The target was a DUF5062 family protein from Aliagarivorans.

Target sequence: MKTYKHEAQMLKKALQVGELYAQQRGFAKFPAGTSEKDKVAAIYMLLAEDKQLTPLPKDKQTGPEMRHKLVLWLAKQLPEDHYLLET

Starting antibody Fv, numbered sequentially along each chain: VH: EVQLVESGGGLVQPGGSLRLSCEASEIILSKYMMNWVRQAPGKGLEWVSIINVAGQTDYADSVKGRFTISRDNSKNTMYLQMNSLRAEDTAVYYCAREDLVRGLDFWGQGTLVTVSS VL: QSVLTQPPSVSAAPGQKVTISCSGSSSKLDEYDISWYQQLPGTAPKLLIYDDRMRPSGIPDRFSGSKSGTSATLGITGLQTGDEADYYCGTWDLITNSWVFGGGTKLTVL

In silico complex, binder last:
């Protein structure tokens, strides 16, 4: 499993870009106070529905594994020389 | 090379209307969020409006109800319909492409709108 | 928060270094990606820096960006007369669903 030097920052950026992706798709912004867990799940489900990532098997749709999928999805969006891609 | 070309600016009296166009080349506009940003003479940048990939729109409070952003995908062109123009709408109007990661990464050259009696 | 504050002007001699600040008035910039735009006289703005510190292709490495706390900074080294321009910081505000720009900084090279 690929691990980035800045994994926590990668997740934060993935949620920012994922929310912008959701706005592109016509979804309202998340309500104030929406937890990180709920944002991760919502963005993961949207990206999976849109075939932007390969869905996890049902028995592996856990918080940590969904977070990692979002990180991998973000990595594909970043230029090759982006500092967040350091391992 | 990506190019964005604005047109439709000119001199108009207060209360008048204009429609601005932004024609794109080398990209498909409907794949991007597209923005209008304006700059009054000698002043800074002010965001005006956005149209997202789904065709939903939003506006700065100063122009809500008077301006309408739209897109014609068959012409690869974005528009800004400006009604009930006021002197404070005098500005150069830029169209700008928004990338999910890079922000406003391509800008047109702008078109001047002058609202004066 | 929808205000980004920049100094109205800065100046330095050719070959020297200058920094331009961009401060949030009521929010932490840590949660926002800051971009910088260069506007040469009589031209459209051009993306100079994105994601706080990344240079698009074609932007020389004498332009740099950083962010700490509530402040972002554009650095320019080896100043050239062709760097005379207005510089704007900007971000997309997820709360107001709008782009927000600083007031701009005029750089004079003398």
């Amino acid at each position: 499993m690929k691990t980035y030097k800045h994994e926590a920052q990668m997740l934060k950026k993935a949620l920012q870009v994922g929310e912008l992706y959701a706005q592109q798709r016509g979804f309202a912004k998340f309500p104030a106070g929406t937890s990180e867990k709920d944002k991760v799940a919502a963005i993961y489900m949207l990206l999976a529905e849109d075939k932007q990532l390969t869905p996890l098997p049902k028995d592996k749709q856990t918080g940590p594994e969904m977070r990692h999928k979002l990180v991998l999805w973000l990595a594909k969006q970043l230029p090759e020389d982006h500092y967040l891609l350091e391992t | 090379e990506v190019q964005l070309v604005e047109s439709g600016g000119g001199l108009v009296q207060p209360g008048g209307s204009l429609r601005l166009s932004c024609e794109a080349s080398e990209i498909i506009l409907s794949k991007y969020m597209m923005n209008w940003v304006r700059q009054a003479p000698g002043k800074g940048l002010e965001w005006v409006s956005i149209i997202n990939v789904a065709g939903q729109t939003d506006y700065a409070d100063s122009v809500k109800g008077r301006f309408t952003i739209s897109r014609d995908n068959s012409k690869n062109t974005m528009y800004l319909q400006m009604n009930s123009l006021r002197a404070e709408d005098t500005a150069v109007y830029y169209c700008a492409r928004e990338d999910l990661v890079r922000g406003l990464d391509f800008w047109g050259q702008g078109t001047l709108v002058t609202v004066s009696s | 928060q929808s205000v980004l504050t920049q100094p109205p002007s800065v100046s330095a001699a050719p070959g020297q270094k200058v920094t331009i600040s961009c401060s949030g008035s009521s929010s932490k910039l840590d949660e926002y990606d800051i971009s910088w735009y260069q506007q040469l006289p009589g031209t459209a703005p051009k993306l100079l820096i994105y994601d706080d510190r990344m240079r698009p292709s074609g932007i020389p490495d004498r332009f740099s960006g950083s962010k700490s706390g509530t402040s972002a900074t554009l650095g320019i080294t080896g100043l050239q007369t062709g760097d005379e321009a207005d510089y704007y910081c900007g971000t997309w505000d997820l709360i107001t669903n709008s782009w927000v720009f600083g007031g701009g900084t005029k750089l004079t090279v003398l």

All structures and binding outcomes here were computed, not measured.

## Round 1

Following heavy L100P/light Y32P, predicted binding was greatly reduced. Heavy L100 in CDR-H3 had rested against target V17, L20 and Y21, while light Y32 in CDR-L1 had no consistent contact. The variant could not be placed reliably. Proline restricts the backbone, so either swap may have distorted its loop.

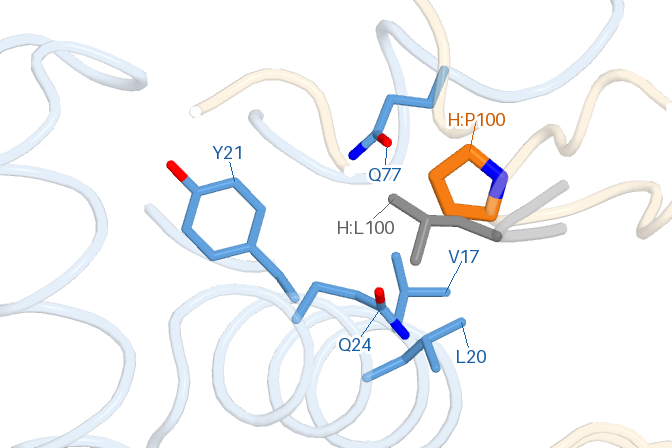
Heavy L100P near target V17, L20, Y21, Q24 and Q77, with the old side chain gray, the new one orange and target residues blue. Dashes in these pictures mark polar contacts in a single prediction; the text follows the consensus of the predictions, so the two can differ.

## Round 2

With heavy N52Q/light R53I, the binder was predicted to bind less tightly. Heavy N52 in CDR-H2 had lain against target Q24, and light R53 in CDR-L2 against target Y83. One swap lengthened an amide and the other removed a charge, but with no dependable pose, neither could be singled out.

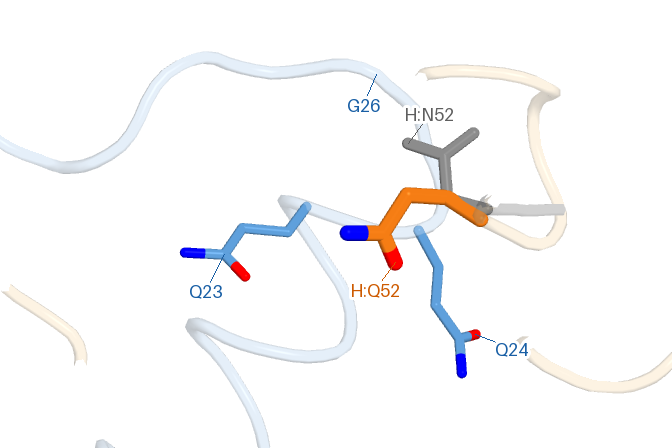
Heavy N52Q overlaid on the parent's pose, near target Q23, Q24 and G26.

## Round 3

The heavy L100N variant was predicted to bind far less tightly than the parent sequence. Its position on the target was uncertain. Leucine had covered the hydrophobic patch of target V17, L20 and Y21, which probably offered little to a polar amide.

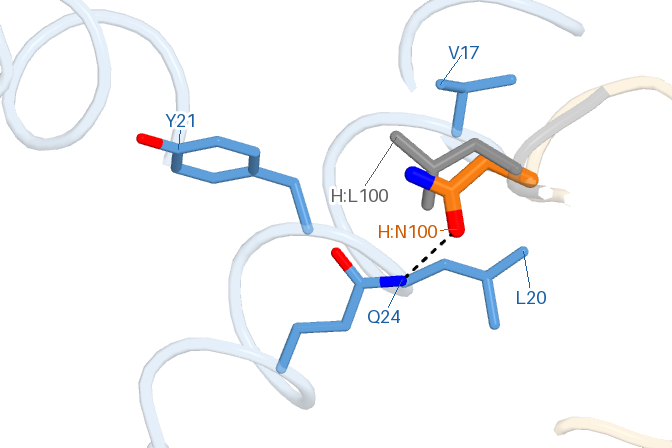
Heavy L100N near target V17, L20, Y21 and Q24.

## Round 4

With light Y32D, predicted affinity fell sharply. The tyrosine had no regular target contact and the variant gave no trustworthy pose, so contacts did not explain the loss. Another negative charge among light D30, E31 and D33 may have unsettled CDR-L1.

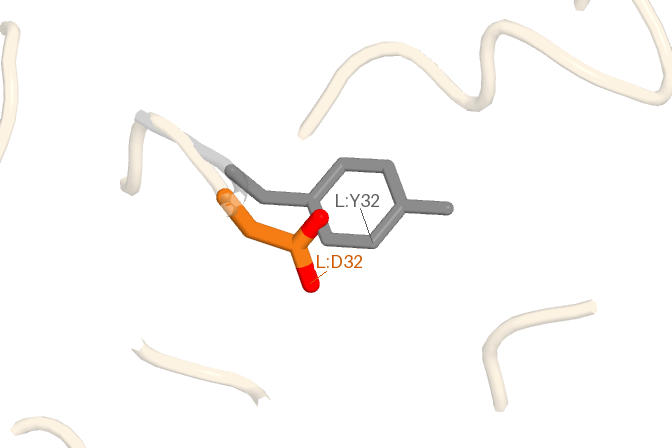
Light Y32D overlaid on the parent's pose, with no target residue close enough to draw.

## Round 5

Following heavy V53T/E98Q, predicted binding was greatly enhanced. Heavy V53 in CDR-H2 had made no lasting contact, whereas threonine sat against target Q24 and hydrogen-bonded to its backbone, including a backbone-to-backbone bond. Heavy 98 in CDR-H3 lost its charge but still only grazed target L20. Light N97 gained contact with target K29, and heavy L100 lost target V17.

Anchoring at Q24 may have helped, though neither swap was tested alone. Both were carried forward.

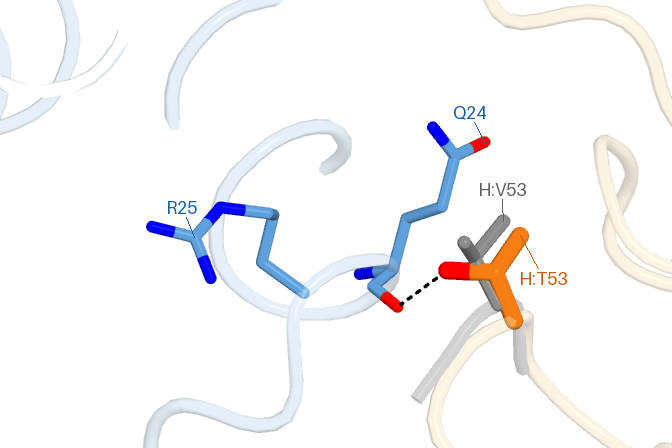
Heavy V53T near target Q24 and R25.

## Round 6

With light Y32M, the binder was predicted to bind about as tightly as before. Neither residue engaged the target consistently. Since methionine served where aspartate had not, the loop may simply have needed a bulky, uncharged side chain. The parent sequence was retained.

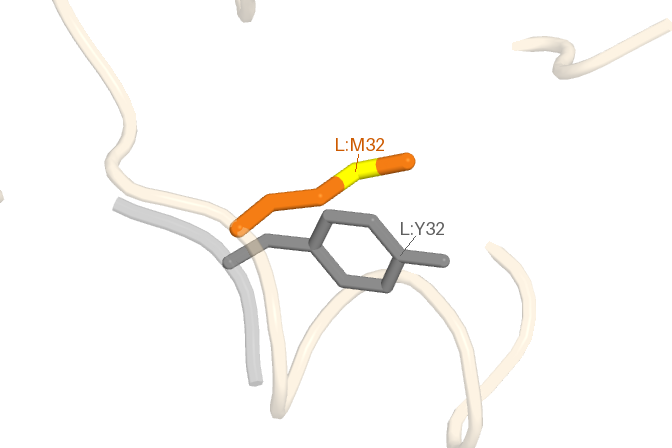
Light Y32M, with no target residue close enough to draw.

## Round 7

The heavy R102M/light R53Y variant was predicted to bind less tightly than the parent sequence. Methionine in CDR-H3 made fuller contact with target P79 than arginine had, and tyrosine added a hydrogen bond to the existing contact with target Y83. Heavy A54, heavy L100 and light Y50 gained contacts with target R25, V17 and H82 respectively, while light N97 lost target K29.

These mostly added contacts did not explain the decline. Removing two positive charges may have mattered.

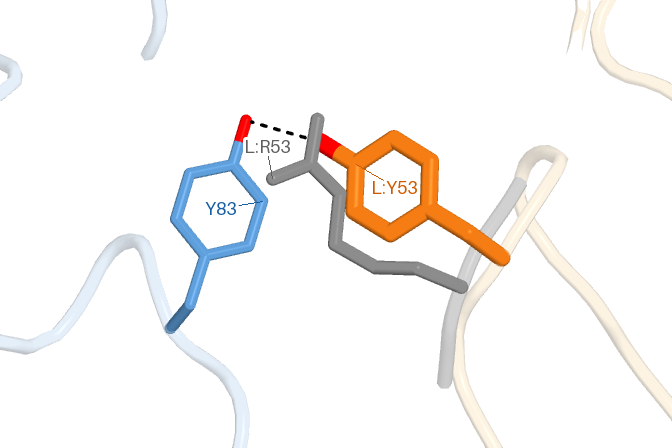
Light R53Y beside target Y83.

## Round 8

With heavy L100T/light E31K, predicted affinity stayed about where it was. Threonine only brushed target V17, L20 and Q24, where leucine had lain against L20 and Y21. In CDR-L1, light 31 lost its backbone hydrogen bond to target Q16. Heavy N52 lost its hold on target Q23 and Q24, and heavy T53 its backbone-to-backbone bond.

New contacts from heavy A54 to target Q24, light D51 to H82 and light L94 to Q16 may have compensated. Threonine's methyl group may also have suited the patch better than asparagine's amide. Neither swap was kept.

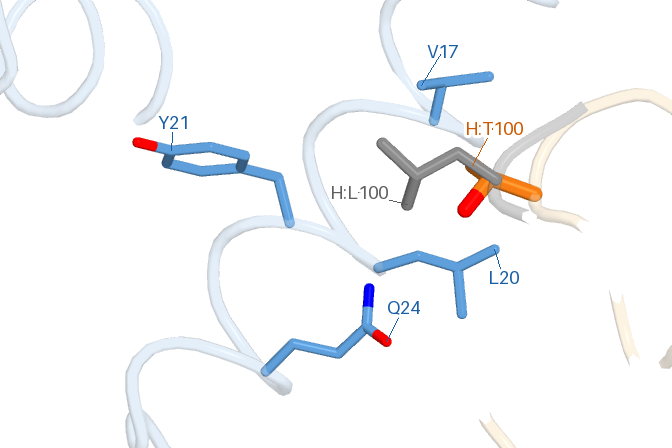
Heavy L100T near target V17, L20, Y21 and Q24.

## Round 9

Following light W92Y, predicted binding was enhanced. Tryptophan in CDR-L3 had leaned on target L20. Tyrosine preserved that contact and also touched and hydrogen-bonded to target Q23, while light N97's contact with target K29 became a hydrogen bond. A ring tipped with a hydroxyl plausibly suited this spot, where a leucine adjoined a glutamine. The swap joined the parent sequence.

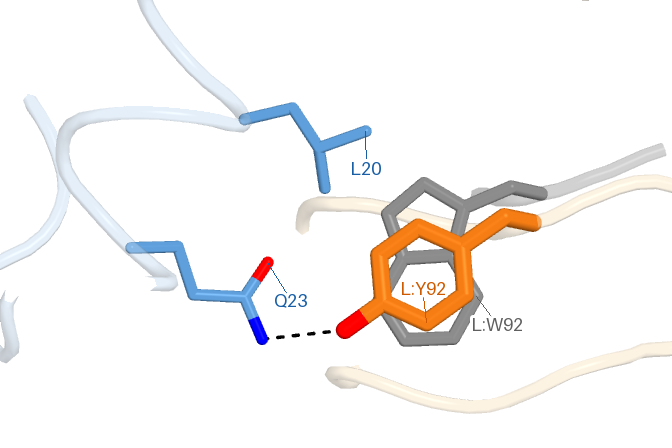
Light W92Y near target L20 and Q23.

## Round 10

With light E31D, the binder was predicted to bind about as tightly. Glutamate had only skimmed target Q16 in this parent. The shorter aspartate formed a salt bridge with target K12 and a backbone hydrogen bond to Q16. The cost of shedding water may have offset these polar gains, and the swap was not adopted.

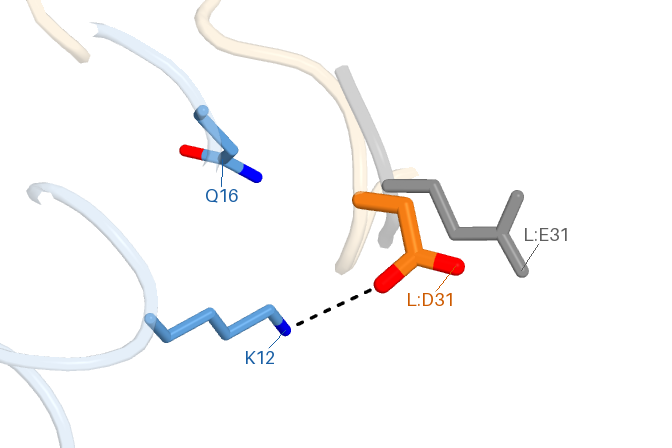
Light E31D near target K12 and Q16.

## Round 11

The light Y50T/Y92A variant was predicted to bind far less tightly than the parent sequence. Framework residue Y50 had lightly touched target P79 and H82, and Y92 had engaged target L20 and Q23. Neither small replacement held any contact. Light N97 also lost its hydrogen bond to target K29, although light D51 gained contact with target H82. Removing two rings probably left gaps, but their separate costs were unresolved.

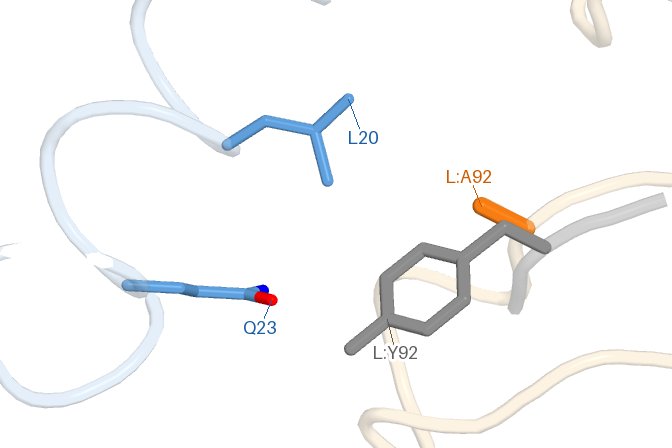
Light Y92A near target L20 and Q23.

## Round 12

With heavy T53N/light N97D, predicted affinity was essentially unchanged. Heavy N53 still lay against target Q24 with the backbone-to-backbone bond, but lost threonine's additional hydrogen bond. In CDR-L3, light D97 kept a hydrogen bond to target Q23 and turned the one with K29 into a salt bridge. Close contact with Q23 was lost at light 97 and gained at heavy M33. The trade appeared even, and the parent sequence stood.

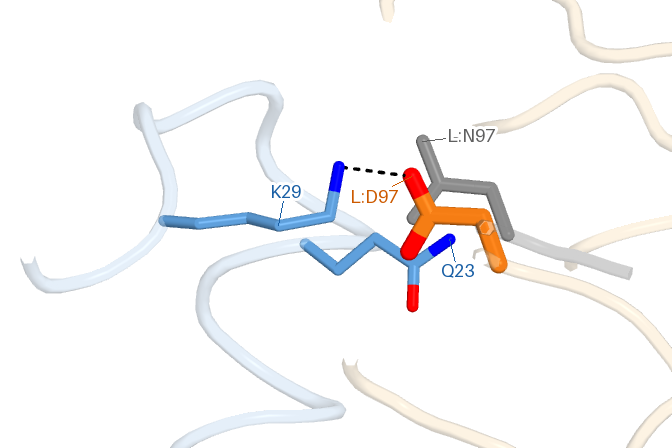
Light N97D near target Q23 and K29.

## Round 13

Following light Y92V, predicted binding was reduced. Valine still reached target L20 but not Q23, and light N97 lost its hydrogen bonds to target Q23 and K29. This single swap suggested that hydrophobic contact was only part of tyrosine's role, and that its bulk and hydroxyl supported the surrounding polar bonds.

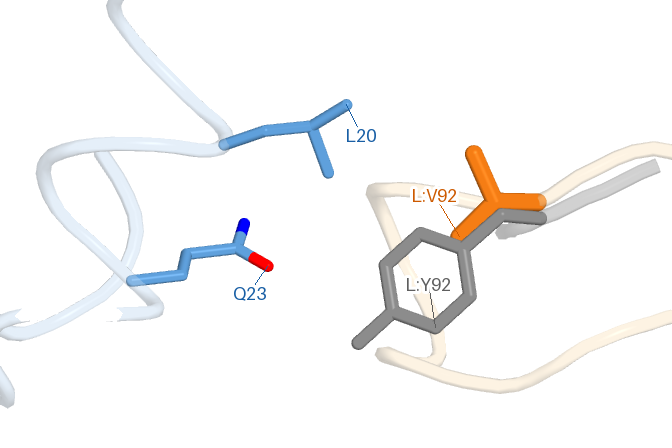
Light Y92V near target L20 and Q23.

## Round 14

With heavy R102K/light S98A, the binder was predicted to bind about as tightly. Lysine preserved both the positive charge and the glancing contact with target P79. Light 98 in CDR-L3 had no stable contact as either residue. These conservative swaps at the margin were not retained.

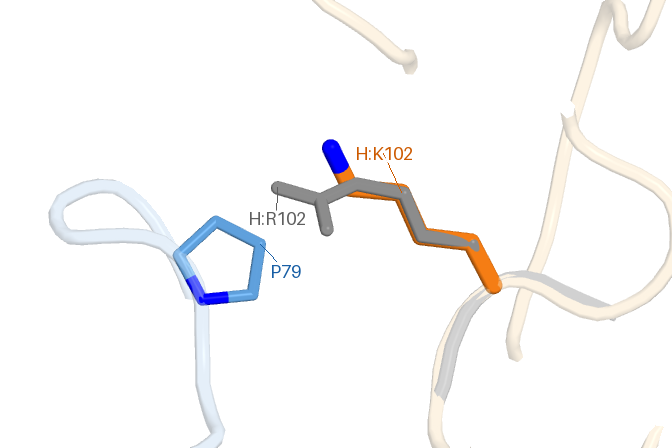
Heavy R102K beside target P79.

## Round 15

The heavy T53I variant was predicted to bind about as tightly as the parent sequence, which stayed in place. Isoleucine lost the extra hydrogen bond to target Q24 but kept the close contact and backbone-to-backbone bond, and heavy A54 added a backbone bond to the same residue. Threonine's hydroxyl therefore seemed dispensable and was a doubtful explanation for the gain in round 5.

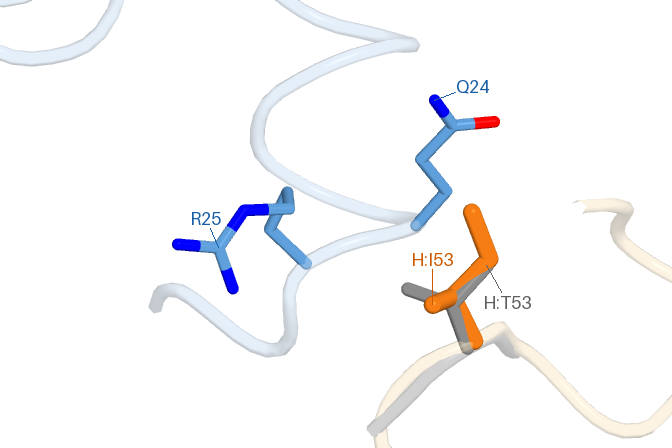
Heavy T53I near target Q24 and R25.

## Round 16

With heavy M33L/light N97S, predicted affinity rose. Leucine in CDR-H1 met target L20 and Q24, as methionine had. The smaller serine kept the hydrogen bonds to target Q23 and K29. Light 97 and light Y92 both lost their snug fit against Q23, while light L94 gained a backbone hydrogen bond to it.

A less flexible side chain at heavy 33 or a resettled CDR-L3 could have been responsible. Both swaps were carried forward.

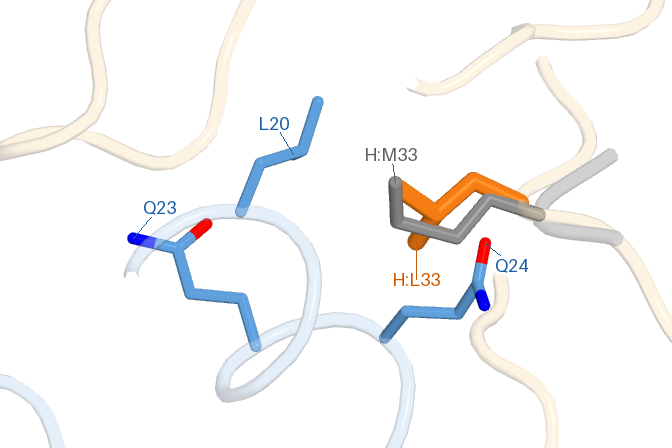
Heavy M33L near target L20, Q23 and Q24.

## Round 17

Following light E31D/D33P, predicted binding was largely unaltered. Light D31 kept the backbone hydrogen bond to target Q16 and added a salt bridge with K12. Light 33 lost its contact and salt bridge with target K13, and the proline rested against Q16 instead. One salt bridge may have stood in for the other, and neither swap was kept.

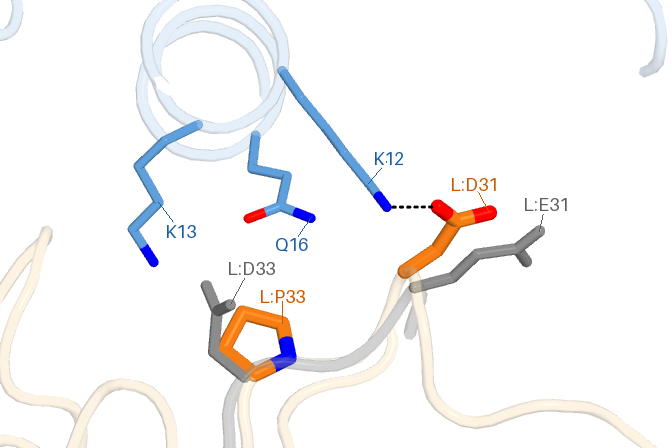
Light E31D/D33P near target K12, K13 and Q16.

## Final design and target preferences

The best design came from round 16 and carried heavy M33L/V53T/E98Q and light W92Y/N97S. It had a confidently modelled interface and was predicted to bind far more tightly than the starting design.

Final sequence: VH: EVQLVESGGGLVQPGGSLRLSCEASEIILSKYLMNWVRQAPGKGLEWVSIINTAGQTDYADSVKGRFTISRDNSKNTMYLQMNSLRAEDTAVYYCARQDLVRGLDFWGQGTLVTVSS VL: QSVLTQPPSVSAAPGQKVTISCSGSSSKLDEYDISWYQQLPGTAPKLLIYDDRMRPSGIPDRFSGSKSGTSATLGITGLQTGDEADYYCGTYDLITSSWVFGGGTKLTVL

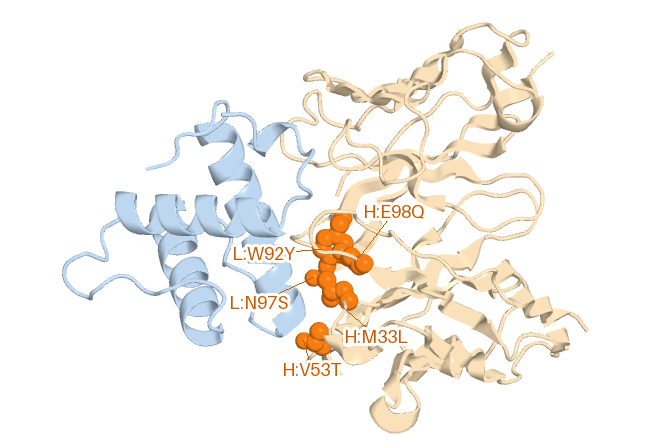
The final complex, with the target pale blue, the binder pale orange and side chains that differ from the start as orange spheres.

The predictions favored nonpolar cover for helical target residue L20, supplied by heavy L33 and L100 and light Y92 and L94, with polar partners for nearby Q23 and Q24. Light 92 did best as tyrosine, which served both L20 and Q23. Light 97 suited a small polar side chain reaching target Q23 and K29. Heavy 53 held the backbone of target Q24 and tolerated threonine, isoleucine or, in a paired swap, asparagine, all alongside heavy Q98.

Around this center, light D33 and D51 supplied acidic partners for target K13, heavy V101 met target Q77 and L78, and light R53 and M54 covered the region of target H82 and Y83. Added salt bridges to target K12 or K29 brought no clear predicted gain.

The predictions argued against asparagine at heavy 100, aspartate at light 32 and small aliphatic residues at light 92. Prolines at heavy 100 and light 32, and replacements for light R53, also fared poorly, though only in paired swaps that left the cause uncertain.